# A nanobody against a bacterial virulence factor domain

The site on this bacterial virulence factor domain-containing protein poses a mixed chemical problem. Two strand tryptophans, with a tyrosine and a leucine from a helix, offer a hydrophobic surface, but among them lie aspartates, glutamines and basic residues. A binder has to cover the former without stranding the latter away from water or a partner.

Target sequence: MAVYQVLYWRDIPAQVRVFGGSSGGRRPLSRPMPDWFQQEIDRVAMRDGLTGTDAYLDEWQWSGKQEWPGEEEEVEAVAEAVLKQLEDGYDRG

Starting nanobody: DVQLVESGGGLVQPGGSLRLSCAASGRTDGIIVMGWFRQAPGKEREFIGAIVVDIGRVYYAVSEKGRFTISRDNSKNTLYLQMNSLRPEDTAVYYCAALVSRDGGTYDETEKYWGQGTLVTVSS

Computed backbone of the complex, before any changes:
Amino acid sequence: MAVYQVLYWRDIPAQVRVFGGSSGGRRPLSRPMPDWFQQEIDRVAMRDGLTGTDAYLDEWQWSGKQEWPGEEEEVEAVAEAVLKQLEDGYDRG
Amino acid sequence: DVQLVESGGGLVQPGGSLRLSCAASGRTDGIIVMGWFRQAPGKEREFIGAIVVDIGRVYYAVSEKGRFTISRDNSKNTLYLQMNSLRPEDTAVYYCAALVSRDGGTYDETEKYWGQGTLVTVSS
């Protein structure tokens, strides 16, 4: 059963990491969100006057660990599924 | 806990270059972001830039004019600041910082750690 976390800057997802196996010995697989999420972080930071402040450092936060509910246990496939779910669910306001 | 140690500071002439290093040790697995800041005498601390360690994306302060480059070797837990075309106004104590995450509830908890700084003096 795969476990994953999402890295956010404020409320914007930036990357996913997926942990395979319970025995430990594998490093988690990390994958970035599509490039436009990075562009969105930069846009919000510039709009809100944050680019010269500690906020570019301070606002990063991993979600708590979550279990992937599907049958897929291969870490690359789980990562792709999580990325798609996050992209499909993101409000591009 | 995480310890950060900066090195590479010193006296340099205007127009010169200097590379700063920040070695991270301790529980470095939780480091999310590392960054560089500086503080000139009598001034507020100024953000220079930061790197998100897993993917290596770098963010620079808007005021940065392309003279400084941040890099990191993911396998070494060492952050670098390459400074070129140095000017007297770059004289400052340069600090490394890291944001570290730990397991938590809905979101992991975070804590920020600072190094003690390394002095850069740009003078004839």

All structures and changes in binding described here were computed, and none was checked by experiment. Numbering is sequential along each chain and follows no antibody scheme.

In the starting model, the binder's Val33, Val52, Tyr59 and Leu99 surrounded target Trp60, while its Arg45, Arg57 and Lys112 paired with target aspartates. Each trial made substitutions in the parent, the best nanobody up to that point.

## Trial 1

Tyrosine in place of Val52, threonine in place of Arg57 and valine in place of Tyr59 were predicted to destabilize the complex severely. In the parent, these CDR2 residues had covered target Trp60 and bonded to target Asp35 and Gln38. No reliable pose emerged, so disruption of that patch is only an inference.

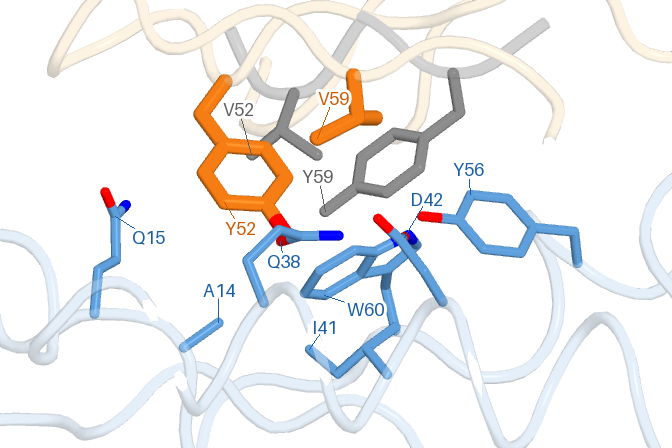
Tyrosine in place of Val52 and valine in place of Tyr59 near target Gln38 and Trp60, with old side chains gray, new ones orange and target residues blue. Each close-up shows one of several predicted models, with close polar atoms joined by dashes; the description keeps to bonds found in a majority of the models.

## Trial 2

With tryptophan in place of Tyr59 and asparagine in place of Lys112, the design ranked lower. The tryptophan kept the aromatic contacts but left target Gln38. The asparagine offered a hydrogen bond to target Asp58 where lysine had formed salt bridges with target Asp54 and Asp58, probably a poor trade beside an acidic helix.

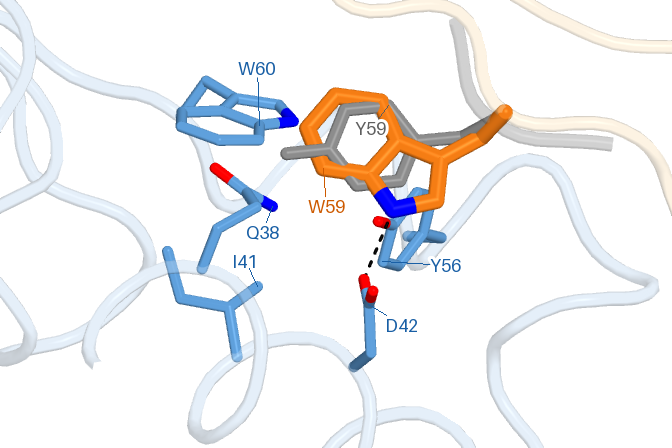
Tryptophan in place of Tyr59, with target Gln38, Tyr56 and Trp60.

## Trial 3

Asparagine in place of Ser101 and histidine in place of Tyr107 were computed to be unfavorable. The new side chains met target Trp62 and Gln61, respectively, but CDR3 lost its backbone hydrogen bonds to target Trp62 and Gly64. That main-chain pairing may have been worth more than the additions.

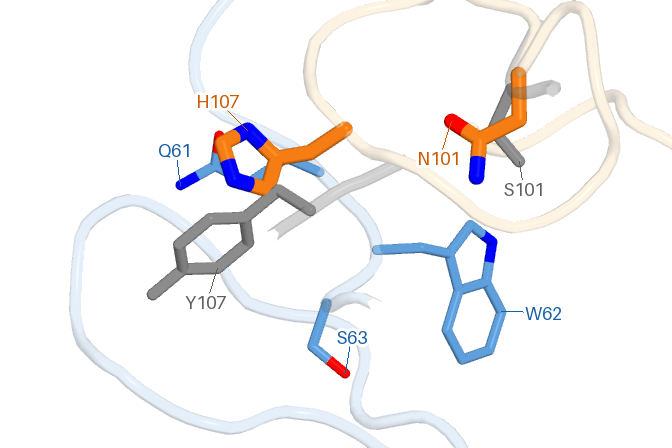
Histidine in place of Tyr107 and asparagine in place of Ser101 by target Gln61 and Trp62, with the old binder overlaid on the new pose.

## Trial 4

The modelled interaction got weaker with leucine in place of both Arg57 and Asp108 and phenylalanine in place of Ser101. The phenylalanine lay against target Trp62, but the leucines gave up the salt bridge to target Asp35 and hydrogen bonds to target Gln5, Gln61 and Trp62. Extra hydrophobic contact apparently did not repay those losses.

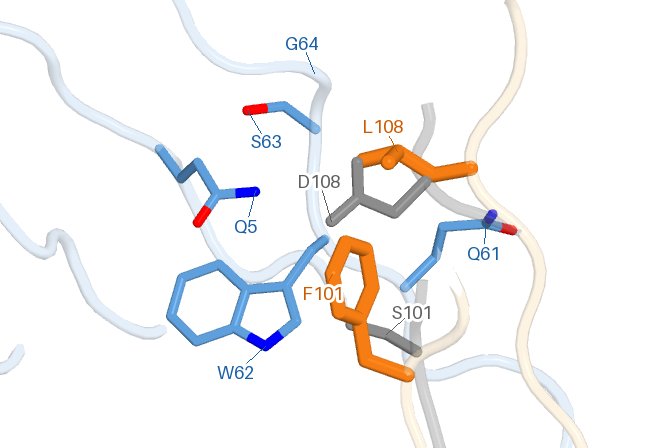
Leucine in place of Asp108 and phenylalanine in place of Ser101, with target Gln5 and Trp62.

## Trial 5

Methionine in place of Ile32 and glutamate in place of both Asp54 and Asp108 were predicted to stabilize the complex, and were carried forward. Longer by one methylene, binder Glu54 kept the hydrogen bond to target Gln15, added another to target Ser30 and formed a salt bridge with target Arg17. Binder Glu108 reproduced the aspartate's contacts, and Met32 stayed on target Trp62. The extra reach at position 54 is a plausible cause, though it was not isolated.

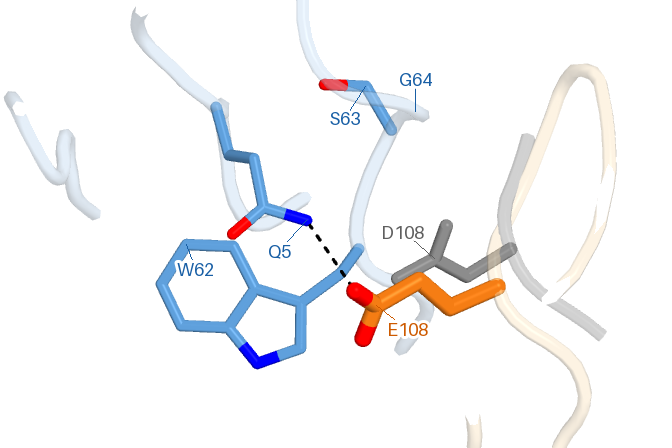
Glutamate in place of Asp108, with target Gln5 and Trp62.

## Trial 6

Threonine in place of both Val58 and Gly104, valine in place of Glu109 and asparagine in place of Thr110 ranked higher, giving a new parent. Where binder Thr110 had only grazed target Trp60, the asparagine hydrogen-bonded to that residue's backbone and to target Gln61. An amide, being both donor and acceptor, suits such a strand. Binder position 58 kept its backbone bond to target Gln38, and positions 104 and 109 made no lasting contact, though they may have contributed indirectly.

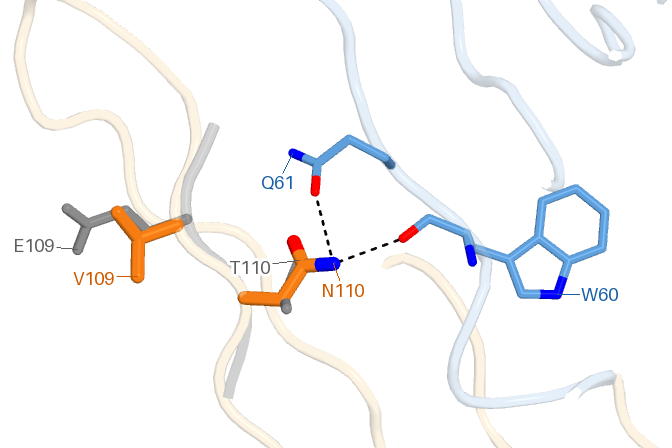
Asparagine in place of Thr110 and valine in place of Glu109, with target Trp60 and Gln61.

## Trial 7

Tryptophan in place of Met32 and phenylalanine in place of Leu99 were predicted to be very harmful. Both parent residues had rested on target Trp60. Larger, rigid rings may have crowded it, but the variant could not be placed reliably enough to tell.

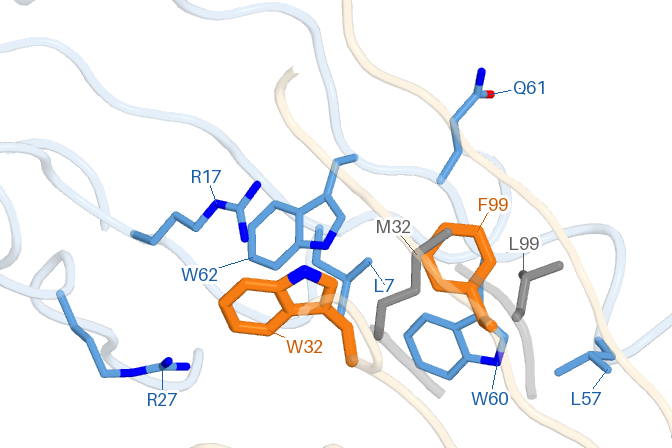
Tryptophan in place of Met32 and phenylalanine in place of Leu99, with target Leu57, Trp60 and Trp62.

## Trial 8

A design with proline in place of Gly35, aspartate in place of Glu54 and arginine in place of Glu108 ranked far lower. The aspartate lost target Arg17, and the arginine exchanged bonds to target Gln5 and Gln61 for others along the target backbone. The proline touched target Leu57 but may have strained the binder's own strand.

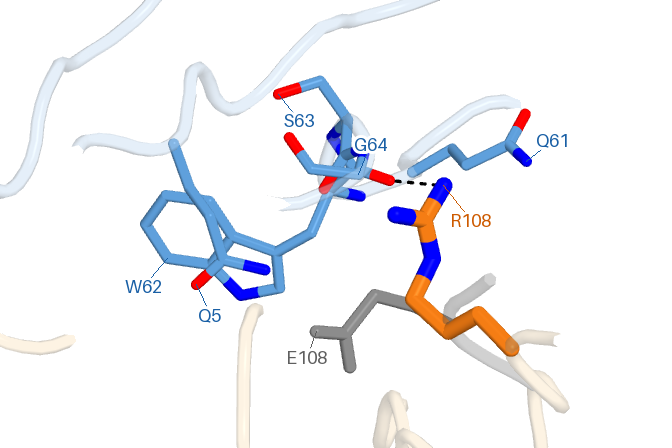
Arginine in place of Glu108, with target Gln5, Trp62 and Ser63.

## Trial 9

Tryptophan in place of Ile55, leucine in place of Ser101, threonine in place of Asn110 and asparagine in place of Lys112 were computed to be strongly unfavorable. There was no trustworthy pose to inspect. The substitutions removed side chains that had engaged target Pro32, Gln61 and the acidic helix, so several losses may have compounded.

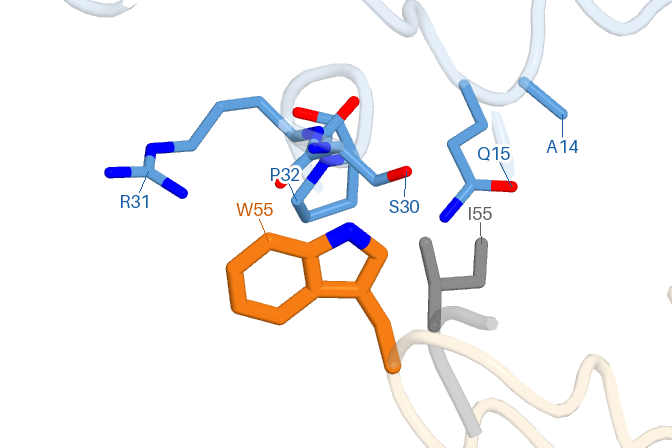
Tryptophan in place of Ile55, with target Gln15 and Pro32.

## Trial 10

The modelled interaction became much weaker with glycine in place of Val52, aspartate in place of Glu54 and tryptophan in place of Tyr59. Glycine left no side chain to meet target Trp60, aspartate fell short of target Arg17, and tryptophan lost target Gln38 and Ile41. CDR2 seems to have loosened at several points at once.

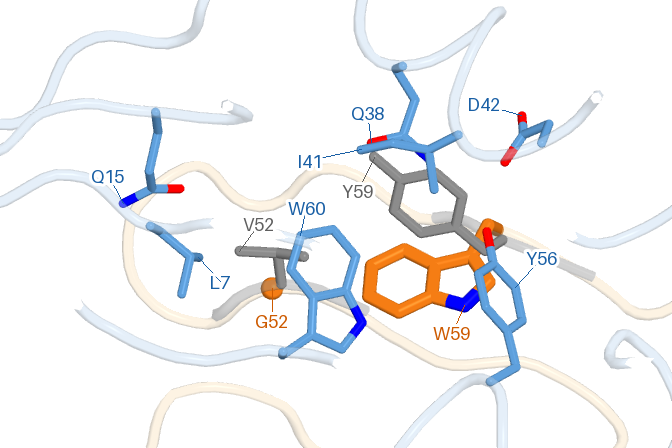
Tryptophan in place of Tyr59 and glycine in place of Val52, with target Gln38, Ile41 and Trp60.

## Trial 11

Lysine in place of Val33 and glycine in place of Arg57 were predicted to destabilize the complex greatly. The valine had sat against target Leu57 and Trp60, a poor place to bury a charge, and glycine could not replace arginine's bonds to target Met33, Asp35 and Gln38. With the new pose uncertain, this reading rests on the parent alone.

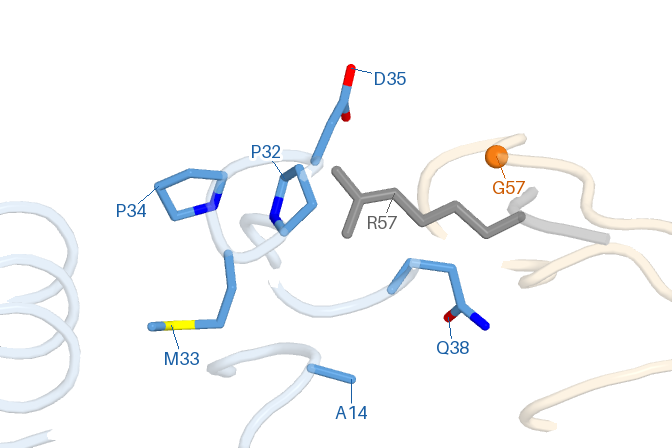
Glycine in place of Arg57, with target Met33, Asp35 and Gln38.

## Trial 12

Isoleucine in place of Met32, lysine in place of Arg57, tyrosine in place of Leu99 and glutamine in place of Glu108 were predicted to be harmful. Despite its charge, the lysine did not pair with target Asp35. The tyrosine lost target Asp58 and Trp60, and the glutamine lost target Gln5. The whole binder shifted, so these effects need not have been local.

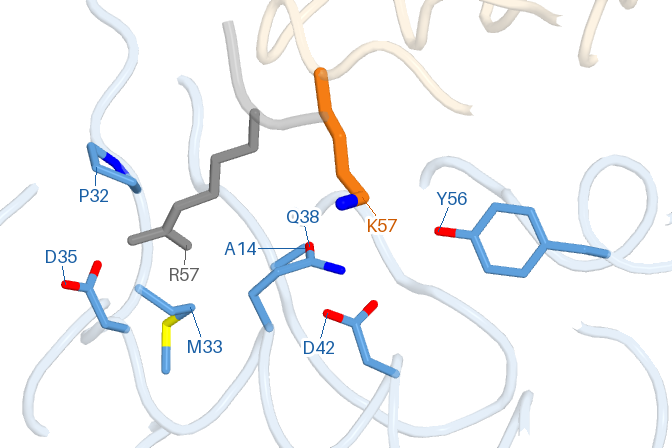
Lysine in place of Arg57, with target Asp35 and Gln38.

## Trial 13

Alanine in place of Glu54, serine in place of Arg57, valine in place of Thr58 and leucine in place of Asp103 ranked far below the parent. Salt bridges to target Arg17, Asp35 and Lys65 vanished together, as did the one between binder Arg45 and target Asp54. Stripping so much charge pairing probably explains the drop.

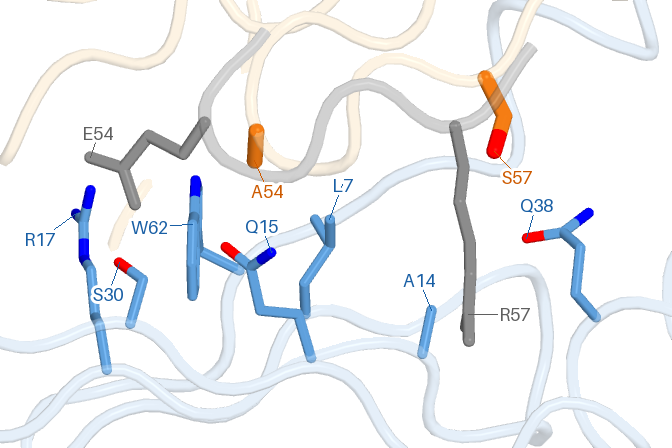
Serine in place of Arg57 and alanine in place of Glu54, with target Gln15, Arg17 and Gln38.

## Trial 14

Aspartate in place of both Glu54 and Glu108, glutamine in place of Arg57 and threonine in place of Asn110 were predicted to be harmless but no improvement, so the parent stayed. Salt bridges to target Arg17 and Asp35 and hydrogen bonds to target Trp60 and Gln61 disappeared, while contacts with target Gln5, Gln15 and Gln38 survived. The contacts do not explain this tolerance, which cautions against calling any of the lost bonds essential.

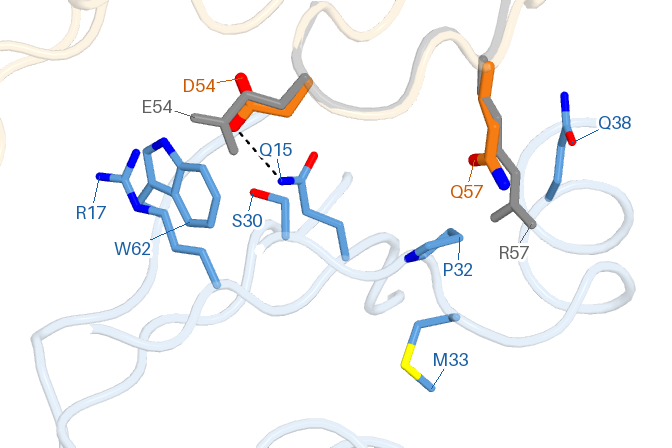
Glutamine in place of Arg57 and aspartate in place of Glu54, with target Gln15, Arg17 and Gln38.

## Trial 15

Isoleucine in place of Val33, tyrosine in place of Val52, valine in place of Leu99 and asparagine in place of Lys112 made the modelled interaction far weaker. The tyrosine found new contacts with target Leu7, Ala14 and Gln38. However, the isoleucine lost target Leu57, and binder positions 45 and 112 lost their salt bridges, suggesting that the acidic helix mattered more.

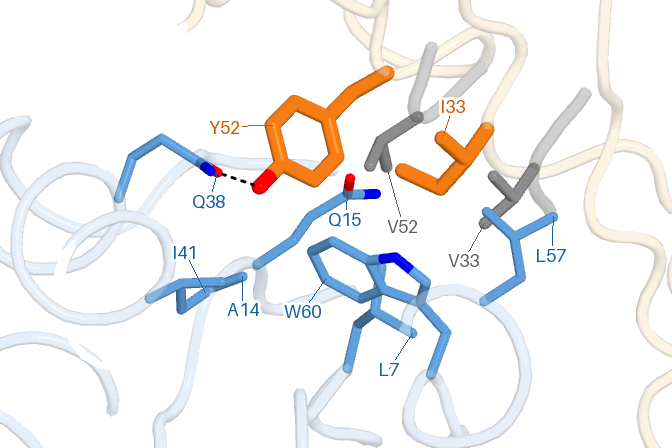
Tyrosine in place of Val52 and isoleucine in place of Val33, with target Gln38, Leu57 and Trp60.

## Trial 16

Glutamate in place of Met34, tryptophan in place of Ala50, leucine in place of Thr58 and asparagine in place of Tyr59 were computed to be highly unfavorable. The tryptophan reached the hydrophobic patch, but tyrosine's broad packing gave way to hydrogen bonds with target Asp42 and Tyr56, and bonds to target Gln38 were lost. Binder position 34 usually faces the nanobody core, where a charge could also be costly.

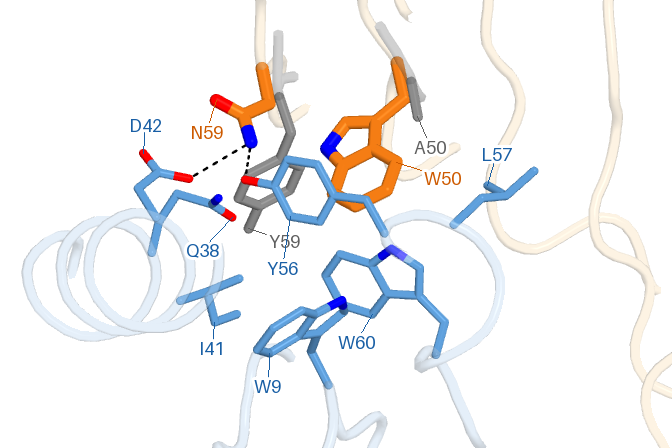
Asparagine in place of Tyr59 and tryptophan in place of Ala50, with target Asp42, Tyr56 and Trp60.

## Trial 17

With alanine in place of Val52, asparagine in place of Glu54, tyrosine in place of Arg57 and leucine in place of Tyr59, the design ranked about level with the parent, which was retained. Alanine still touched target Trp60, tyrosine kept the bond to the backbone of target Met33, and leucine lay against target Asp42, Thr51 and Tyr56. This rearranged packing may have offset the lost salt bridges.

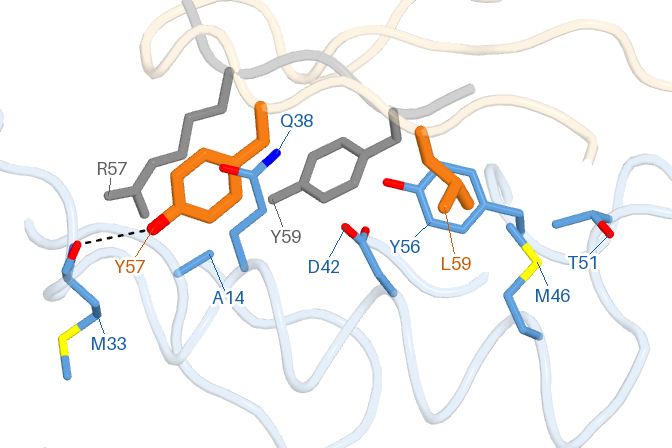
Tyrosine in place of Arg57 and leucine in place of Tyr59, with target Met33, Gln38 and Tyr56.

## Trial 18

Serine in place of both Glu54 and Glu108, with histidine in place of Thr58, was predicted to be very harmful. The serines kept bonds to target Gln15 and Gln61 but seemed too short for target Arg17, Ser30, Gln5 and Trp62. The backbone bond from binder position 58 to target Gln38 also disappeared.

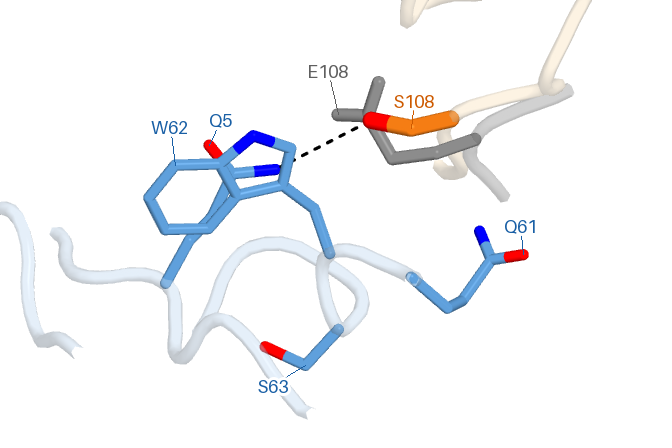
Serine in place of Glu108, with target Gln5, Gln61 and Trp62.

## Trial 19

Aspartate in place of Thr106 and glutamate in place of Tyr107 were predicted to be helpful, and both were kept. Neither position touched the target consistently in the parent or the variant, so direct contacts do not explain the gain. Altered loop conformation or longer-range electrostatics are possibilities.

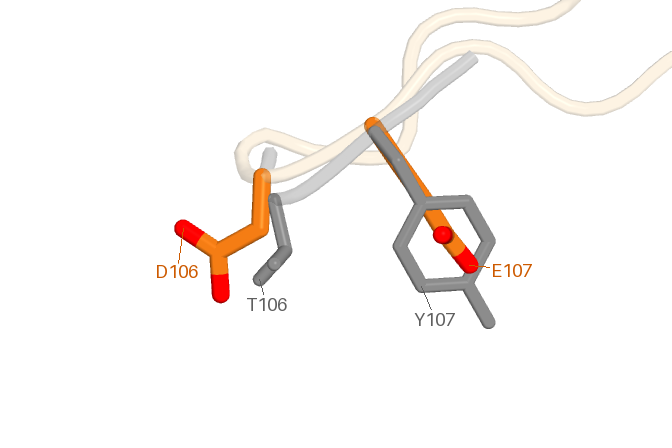
Aspartate in place of Thr106 and glutamate in place of Tyr107, with no target residue near enough to draw.

## The resulting design

The best design came from trial 19 and also carried the substitutions of trials 5 and 6. It ranked far higher than the starting nanobody, with a confidently predicted interface.

Final sequence: DVQLVESGGGLVQPGGSLRLSCAASGRTDGIMVMGWFRQAPGKEREFIGAIVVEIGRTYYAVSEKGRFTISRDNSKNTLYLQMNSLRPEDTAVYYCAALVSRDTGDEEVNEKYWGQGTLVTVSS

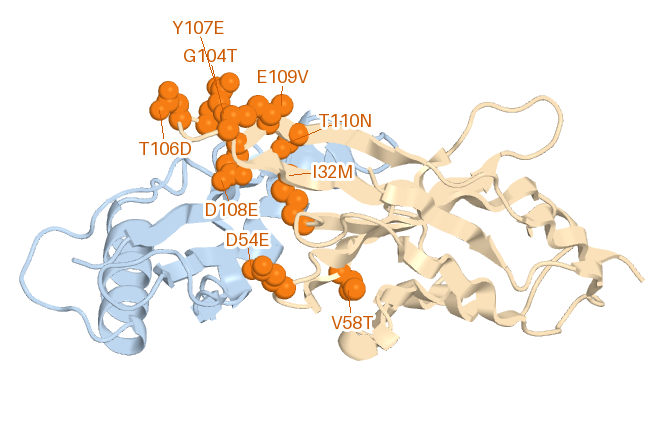
The final complex, with the target pale blue, the binder pale orange and side chains that differ from the start as orange spheres.

## What this target wants from a binder

The predictions favor moderately sized hydrophobic side chains at the centre: binder Val33, Val52 and Leu99 around target Trp60, Met32 on target Trp62, and framework Phe37 and Phe47 on target Leu57 and Tyr56. Binder Tyr59 extends this packing to target Gln38 and Ile41. Alanine at 52 and leucine at 59 were tolerated in one combination.

Around that centre, they favor complementary polar groups. Binder Lys112 pairs with target Asp54 and Asp58, and every design lacking it ranked lower, as did every design without an acid at 108 to meet target Gln5. Binder Glu54, Arg57 and Asn110 suit target Arg17, Asp35 and Gln61, respectively, although each proved replaceable in some context. Binder Asp103 pairs with target Lys65, and acids at 106 and 107 were jointly favored without steady contact.

The predictions argue against large rings at binder positions 32, 52 and 99, charges at 33 and 34, tryptophan at 59, and cutting several polar side chains back to serine or alanine. Because the substitutions always came in groups, these preferences remain inferences about individual positions.